# Mutations in a minibinder against a DUF1364 family protein

The target was a DUF1364 family protein from Betaproteobacteria.

Target sequence: MTFRSRSLLDLAHRVTECQVRIPGVCAGHSDHGCEPAHSNQQRHGKGMGHKAADCFHAAACHACHAELDQGSRLTKEERRDYWQAAHERTLQLYFENGWLKVAA

Starting binder sequence: QNPSALVISLSQLQAMIDDTEDFLEEEREELRASKKNRASARRRVEFVERMLRFLRRIFREAERAAA

A model of the two together, with the target as the first chain:
């Protein structure tokens, strides 16, 4: 039951403004496009050794993505909060921009 | 510029909804267990609930269009 789509992950590169926006870390704008940042907590919900579904990513600048994965500025709870808000915005952007559509 | 849309099926959207429902239950379990970070846990549940409502609305609209 895990959604997998490389094409969905590739949509993050179309987003030029970081959706994670960690203060003091975020580059804001990325001319090269954002990176798909997967949720680290999704691994626990899916069992050991499984990746999170590809729909569970956030469009992040490189700096915010690195901070979420390996940084020390934020508590675990703060990282989850930033990621989840960004994930919601990311998925909405894909539909709003017409980059993601459902077949009729 | 109008880049090509990624088009997914109703079946694929249903899989995304199912995964989001599983995620929501995980977040709800964490909220129930939380003593010190309840406000944060509640915000996380609320984010997932809004996303699920959004995906379900898109599903209903697509389902109606296919009818």
């Amino acid at each position: 039951m895990t959604f997998r789509s490389r094409s969905l992950l590739d949509l993050a590169h179309r987003v030029t403004e970081c959706q994670v926006r960690i203060p003091g870390v975020c580059a804001g704008h990325s001319d090269h496009g954002c990176e798909p940042a997967h949720s680290n907590q999704q691994r626990h919900g899916k069992g050991m050794g499984h990746k999170a579904a590809d729909c569970f990513h956030a469009a992040a600048c490189h700096a915010c993505h690195a901070e979420l994965d390996q940084g020390s500025r934020l508590t675990k709870e703060e990282r989850r909060d930033y990621w989840q808000a960004a994930h919601e915005r990311t998925l909405q952007l894909y539909f709003e921009n017409g980059w993601l559509k459902v077949a009729a | 510029q109008n880049p090509s849309a990624l088009v997914i099926s109703l079946s694929q959207l249903q899989a995304m909804i199912d995964d989001t429902e599983d995620f929501l239950e995980e977040e709800r379990e964490e909220l129930r267990a939380s003593k010190k970070n309840r406000a944060s846990a509640r915000r996380r549940v609320e984010f997932v609930e809004r996303m699920l409502r959004f995906l379900r609305r898109i599903f209903r609209e697509a389902e109606r269009a296919a009818a």

All structures here were predicted, and every verdict on binding was computed from them rather than measured.

Trial 1. L6→A with F47→L left predicted binding about the same, and the starting design remained the parent sequence. On the binder's strand, A6 lost leucine's packing against target L100 but kept the backbone hydrogen bonds to target W99 and K101, which need no large side chain. On the binder's second helix, L47 gave up phenylalanine's contacts with target Q84 and A85 and only grazed E88.

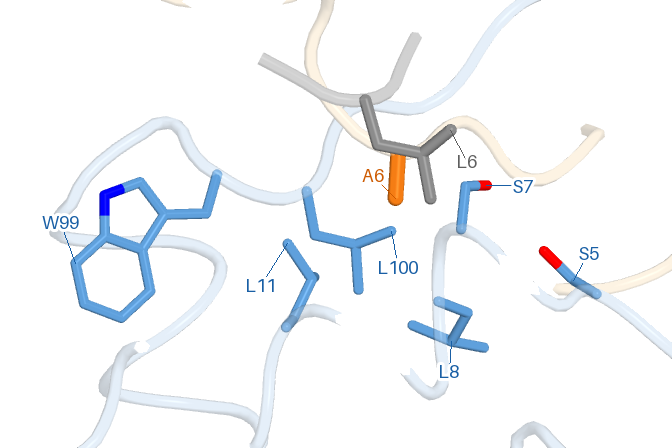
L6→A beside target S7, L8, L11, W99 and L100, with the old side chain gray, the new one orange and target residues blue. Each close-up shows one of several predicted models, with close polar atoms joined by dashes; some don't hold up in repeat predictions, and the text doesn't count them.

Trial 2. L6→E, F23→M, R44→Y and F54→Y together underperformed in silico and were dropped. Binder E6 kept the strand pairing and hydrogen-bonded to target S7, but put a charge beside target L11 and L100. On the binder's first helix, M23 lost the ring's packing against target F56, W83 and Q84. Binder Y44 could not keep arginine's salt bridge to target D81, while Y54 packed as before. The cost could not be assigned to any one mutation.

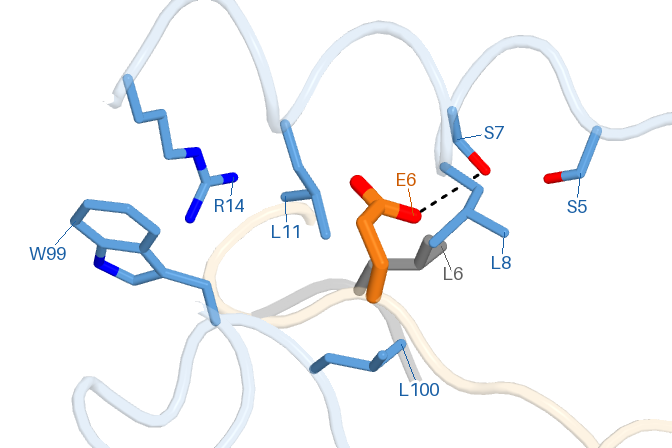
L6→E among target S7, L8, L11, W99 and L100.

Trial 3. T20→K with E27→S came out ahead in the prediction and became the parent sequence. Both lay on the binder's first helix, and the pose shifted. Where threonine had packed against target F56, the longer lysine hydrogen-bonded to target Q84 and H87 and lay against H87 and E88. Binder S27 gave up a salt bridge to target R80, while binder M16 gained target F56 and H87, and binder D19 paired with target R43. Lysine's reach was a plausible source of the gain, though it was not tested alone.

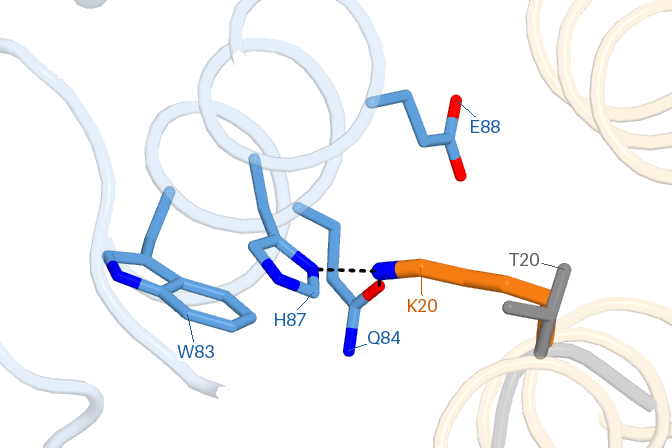
T20→K near target W83, Q84, H87 and E88, with the old binder laid onto the new pose.

Trial 4. F23→D alone was predicted to diminish binding sharply, and the parent sequence stood. Phenylalanine had rested against target R80 and Q84, whose long side chains offer a surface for a ring. The short, charged aspartate merely brushed target F56. Binder M16 also lost target F56 and H87, and binder D19 lost its salt bridge to target R43, suggesting that the ring helped seat the whole first helix.

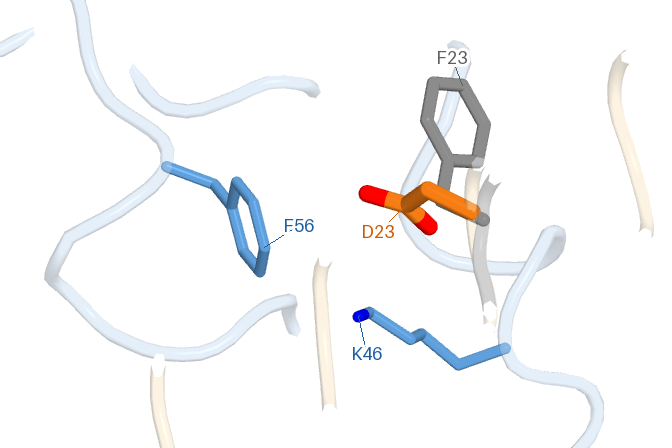
F23→D near target K46 and F56, with the old binder laid onto the new pose.

Trial 5. For A5→Q with M16→F, the predicted effect was negative, so neither was kept. Binder Q5, in the loop before the strand, still touched target K101 and added a hydrogen bond to the backbone of G98. Binder F16 met the same target residues as methionine: C55, F56, H87 and L91. However, binder K20 lost its hydrogen bond to target Q84 and its packing on H87. A rigid ring may have fitted this patch less well than flexible methionine.

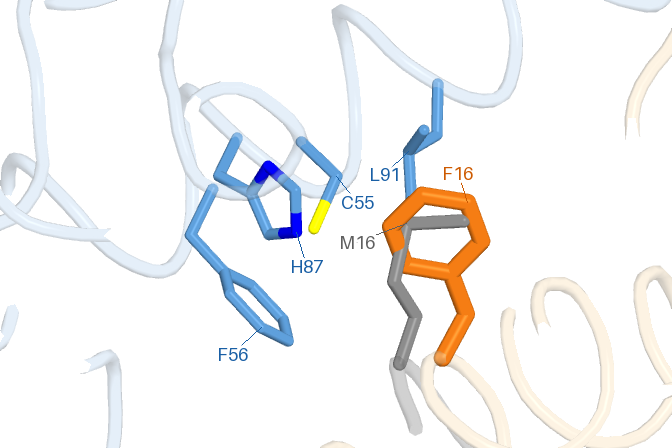
M16→F against target C55, F56, H87 and L91.

Trial 6. With K20→N and F23→T, predicted binding was weaker, and the parent sequence was retained. Binder N20 hardly touched target F56 and made none of lysine's contacts with target Q84, H87 and E88. Binder T23 packed against target R43 in place of R80 and Q84. Both replacements were probably too short to reach the target helix that their predecessors had touched.

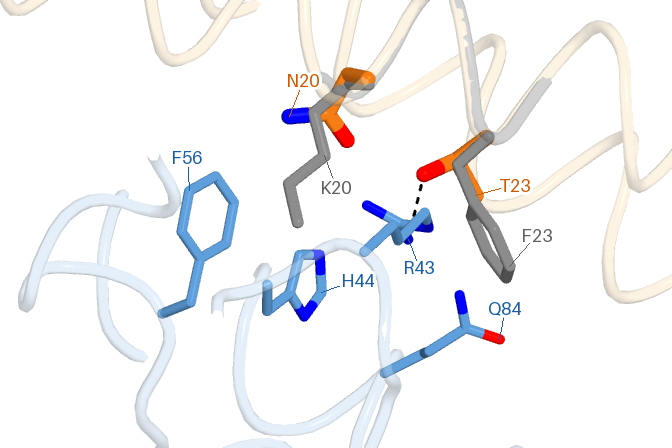
K20→N and F23→T near target R43, H44, F56 and Q84, with the old binder laid onto the new pose.

Trial 7. E26→Y with F54→Y made no appreciable difference in silico and was not carried forward. On the first helix, binder Y26 traded salt bridges with target R43 and R80 for a hydrogen bond and packing with R80. Binder D22 picked up a salt bridge to target R43, perhaps compensating. On the second helix, binder Y54 kept the aromatic packing against target Q92 and F95 but lost E96.

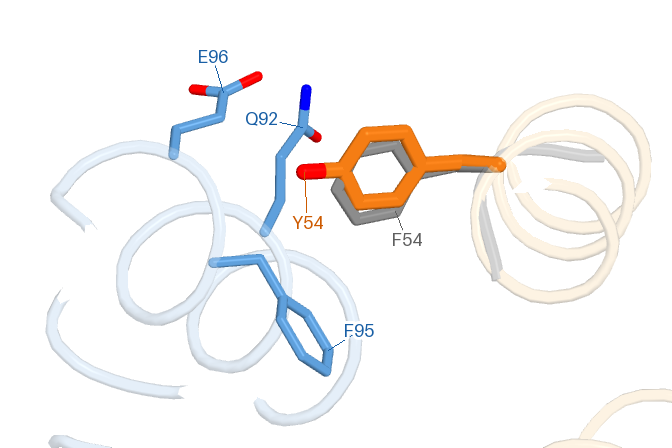
F54→Y beside target Q92, F95 and E96.

Trial 8. L10→V, D19→L, E26→F and A65→L came out behind in the prediction and were discarded. Binder L19 still packed against target F56 but lost aspartate's salt bridge to R43 and hydrogen bond to H44. Binder F26 touched target R43 without the salt bridges to R43 and R80. The shorter binder V10 loosened its contact with target V102, and position 65 stayed marginal. Removing acids from a basic part of the target was a likely, though unisolated, cost.

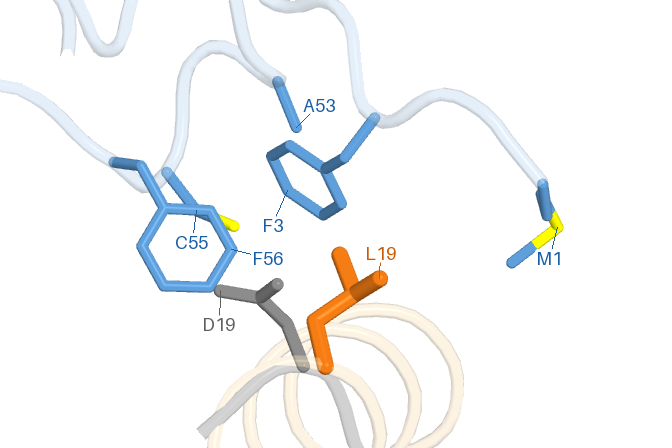
D19→L near target F3, A53, C55 and F56, with the old binder laid onto the new pose.

Trial 9. A5→Q, I8→L, D22→E and I58→L had a strongly negative predicted effect, leaving the parent sequence in place. Binder L8 kept the strand's hydrogen bonds to target K101 and A103 and its packing on L100, but lost V102. Binder Q5 lost target K101, E22 remained only loosely near target R43, and L58 still met target F95. Isoleucine's branching suits strands and may have mattered at position 8, but these modest contact changes did not fully explain the drop.

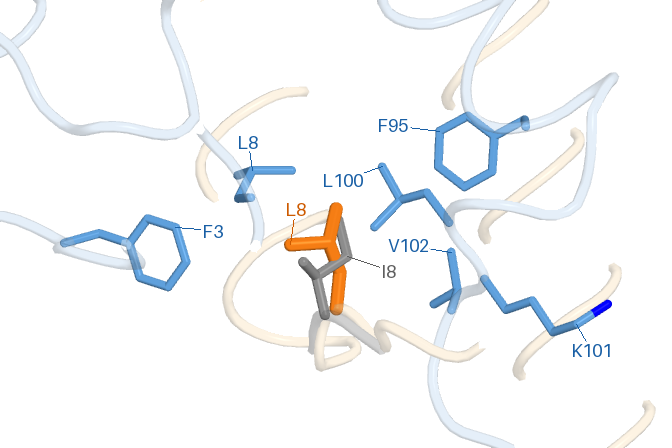
I8→L among target F3, L8, F95, L100, K101 and V102.

Trial 10. I8→L, E26→D, F47→Y and L55→F underperformed badly in silico and were set aside. Binder L8 again lost target V102. The shorter binder D26 held target R43 but no longer reached R80. Binder Y47 added a hydrogen bond to the backbone of target A85, and F55 kept leucine's partners, target L91 and F95. Binder M16 and K20 both lost target H87. Sharing I8→L with the previous trial made that mutation a suspect, without isolating it.

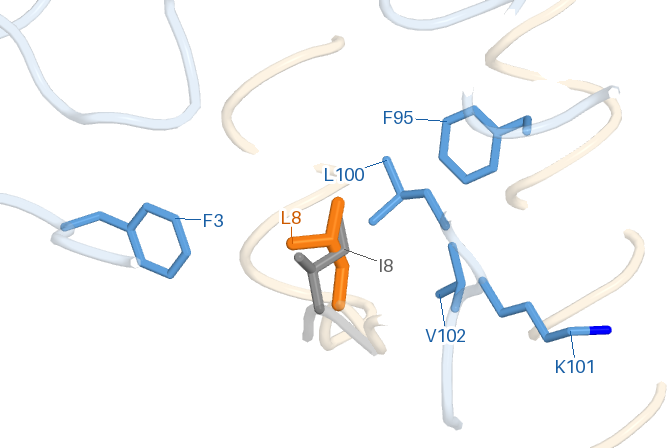
I8→L beside target F3, F95, L100, K101 and V102.

Trial 11. I8→D with K20→G made predicted binding far weaker, and the pair was rejected. The complex could not be placed with confidence, so no new contacts could be read. Aspartate put a charge where isoleucine had packed against target L100 and V102. Glycine removed the side chain that had reached target Q84, H87 and E88, and it also tends to destabilize helices. Either mutation could have been responsible.

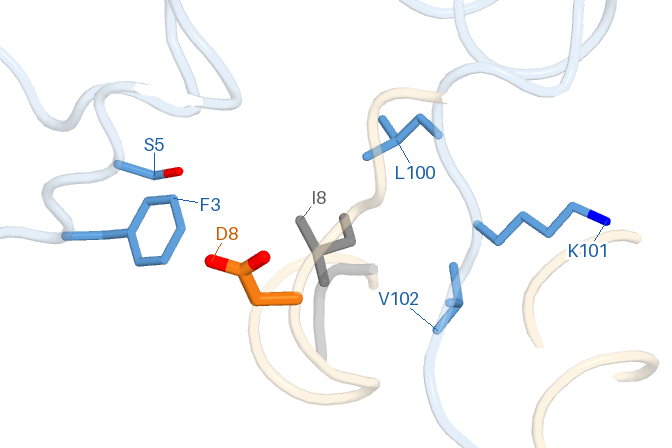
I8→D near target F3, L100, K101 and V102, with the variant laid onto the earlier design's pose.

Trial 12. V48→A alone came out far behind in the prediction and was not kept. Valine, on the binder's second helix, had only grazed target E88, and alanine made no lasting contact, which hardly explained so large a loss. On the first helix, however, binder M16 lost target F56 and H87, and binder K20 lost its hydrogen bond to target Q84. Valine may have supported the packing between the binder's own helices.

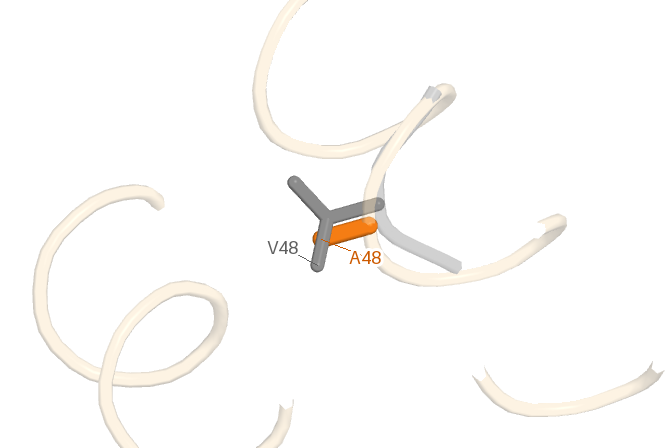
V48→A with the old binder laid onto the new pose and no target residue close enough to be drawn.

Trial 13. F23→D with I58→A was predicted to diminish binding greatly, so the parent sequence stayed. This time binder D23 formed a salt bridge with target R43 and a hydrogen bond with H44, but it again abandoned R80 and Q84. Binder A58 lost isoleucine's packing against target F95. The new polar contacts apparently could not replace the lost packing. Since F23→D had been very costly alone, the share due to I58→A was unclear.

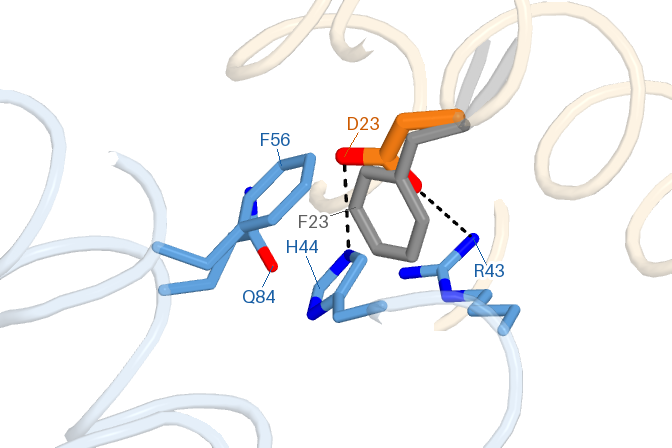
F23→D near target R43, H44, F56 and Q84, with the old binder laid onto the new pose.

Trial 14. V7→L alone outperformed the parent sequence in silico and replaced it. On the binder's strand, valine had packed only against target A103, whereas leucine also reached K101. Its extra length probably let it cover the nonpolar stem of that lysine, reinforcing the paired strands. The gain came despite binder L13 losing contact with target V102.

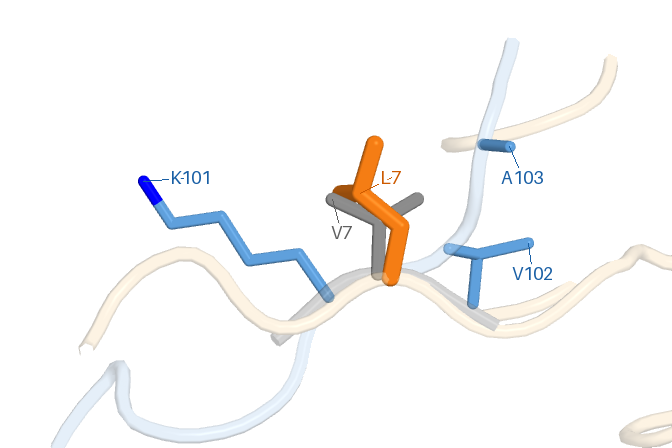
V7→L beside target K101, V102 and A103.

Trial 15. Predicted binding was much weaker with P3→L, D22→M, F23→L and I58→F, and none was adopted. Binder positions 3 and 22 made little or no target contact before or after. Binder L23 kept target Q84 but lost R80, while F58 still packed against target F95. Binder M16 again lost target F56 and H87. The result fitted a preference for a ring at position 23, although the bulkier residue at 58 could also have contributed.

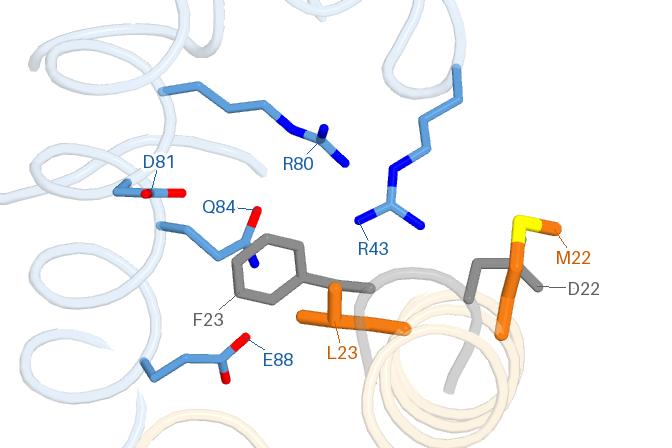
F23→L and D22→M near target R43, R80, D81, Q84 and E88.

Trial 16. F47→L alone had a negative predicted effect and was dropped. Phenylalanine had lain against target A85, E88 and R89, while leucine made only glancing contact with A85 and E88. Binder F54 and L55 also lost target E96 and L91, respectively. The broad ring seemed to suit this helical surface better in the current pose. The same mutation had shown no net cost in trial 1, but there it came with L6→A and a different parent sequence.

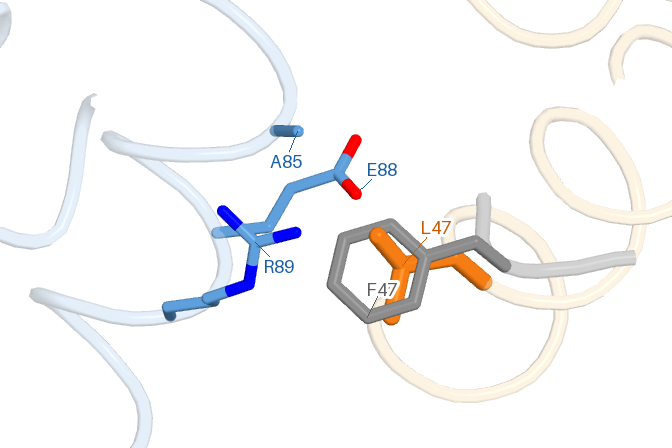
F47→L beside target A85, E88 and R89.

Trial 17. Q12→Y, F47→Y, M51→H and A66→V fell far behind in the prediction and were discarded. Binder Y12 extended its packing from target F3 to L8 and C55, and hydrogen-bonded to the C55 backbone. Binder Y47 added hydrogen bonds to target A85 and R89, H51 added one to target Q92, and V66 still touched target A104. These local gains did not explain the outcome. Binder M16 and K20 lost target H87, so the replacements may have unsettled the first helix.

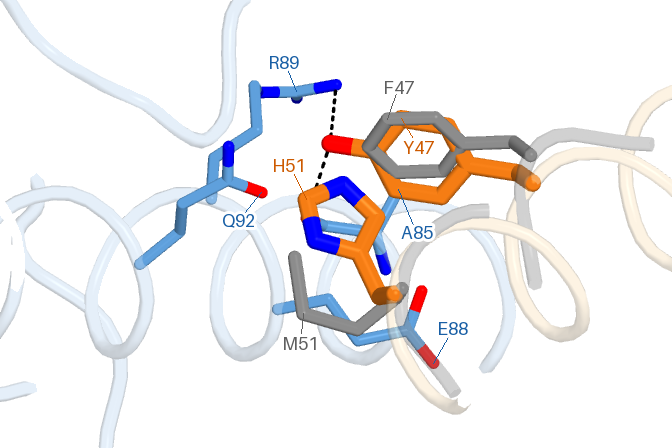
F47→Y and M51→H against target A85, E88, R89 and Q92.

Trial 18. L6→A, K20→M, S27→Y and F59→L were together predicted to boost binding, and this variant became the parent sequence. Binder A6 kept the strand pairing and touched target L11 in place of L100. Binder M20 packed against target E88 without lysine's hydrogen bonds to Q84 and H87. Binder Y27 only skimmed target R80 and D81, and position 59 remained out of contact.  Elsewhere, binder R44 gained a salt bridge to target E88, and binder E30 no longer sat near the like-charged target D81. Better charge pairing may have helped, but no single mutation could be credited.

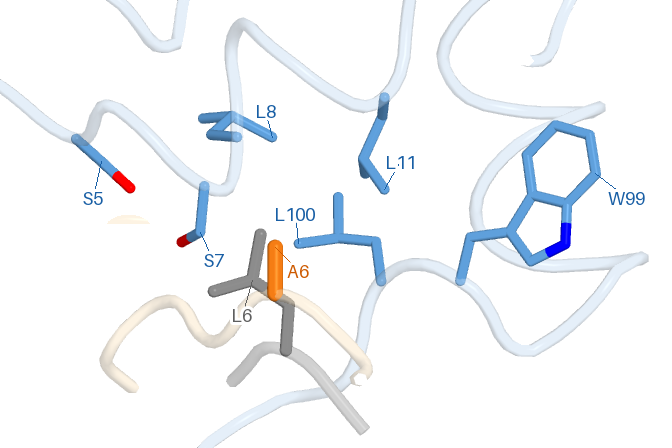
L6→A among target S7, L8, L11, W99 and L100.

Trial 19. Q12→I left predicted binding essentially unchanged, and the parent sequence was kept. At this position on the binder's first helix, isoleucine packed against target F3 and C55 just as glutamine had. Binder A6 lost target L8 and binder F54 lost target E96. A more hydrophobic side chain brought no evident benefit here.

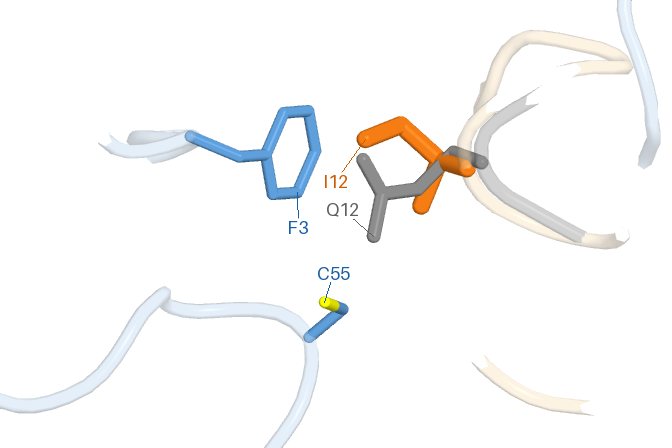
Q12→I beside target F3 and C55.

The best design overall came from trial 18, and its predicted binding was far stronger than that of the starting design, with a confidently modelled interface. It carried L6→A, V7→L, T20→M, E27→Y and F59→L relative to the start.

Final binder sequence: QNPSAALISLSQLQAMIDDMEDFLEEYREELRASKKNRASARRRVEFVERMLRFLRRILREAERAAA

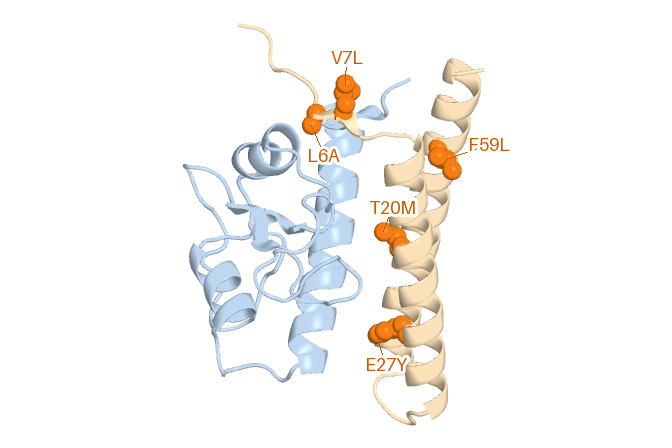
The final complex, with the target pale blue, the binder pale orange and side chains that differ from the start as orange spheres.

The predictions favored a binder strand paired with target W99, K101 and A103. Alanine sufficed at binder position 6, and leucine was better than valine at 7. Every variant that replaced binder I8, which packed against target L100 and V102, fared much worse, though always with other mutations present.

On the binder's first helix, the predictions favored M16 against target C55, F56 and L91, and a long side chain at 20, lysine or methionine, reaching target E88. The clearest preference was for F23 against target R80 and Q84, since every variant lacking that ring came out behind. Acidic binder residues at 19, 22, 26 and 30 complemented target R43, H44 and R80, although a variant with tyrosine at 26 held level.

On the second helix, the favored design placed binder R44 by target E88 and F47 against target R89, with hydrophobic F54, L55 and I58 around target F95. The predictions argued against shrinking binder F23, F47 or V48, the last despite its minimal target contact. They also cautioned against putting charges into the strand's nonpolar contacts, or accepting extra hydrogen bonds at the expense of established packing.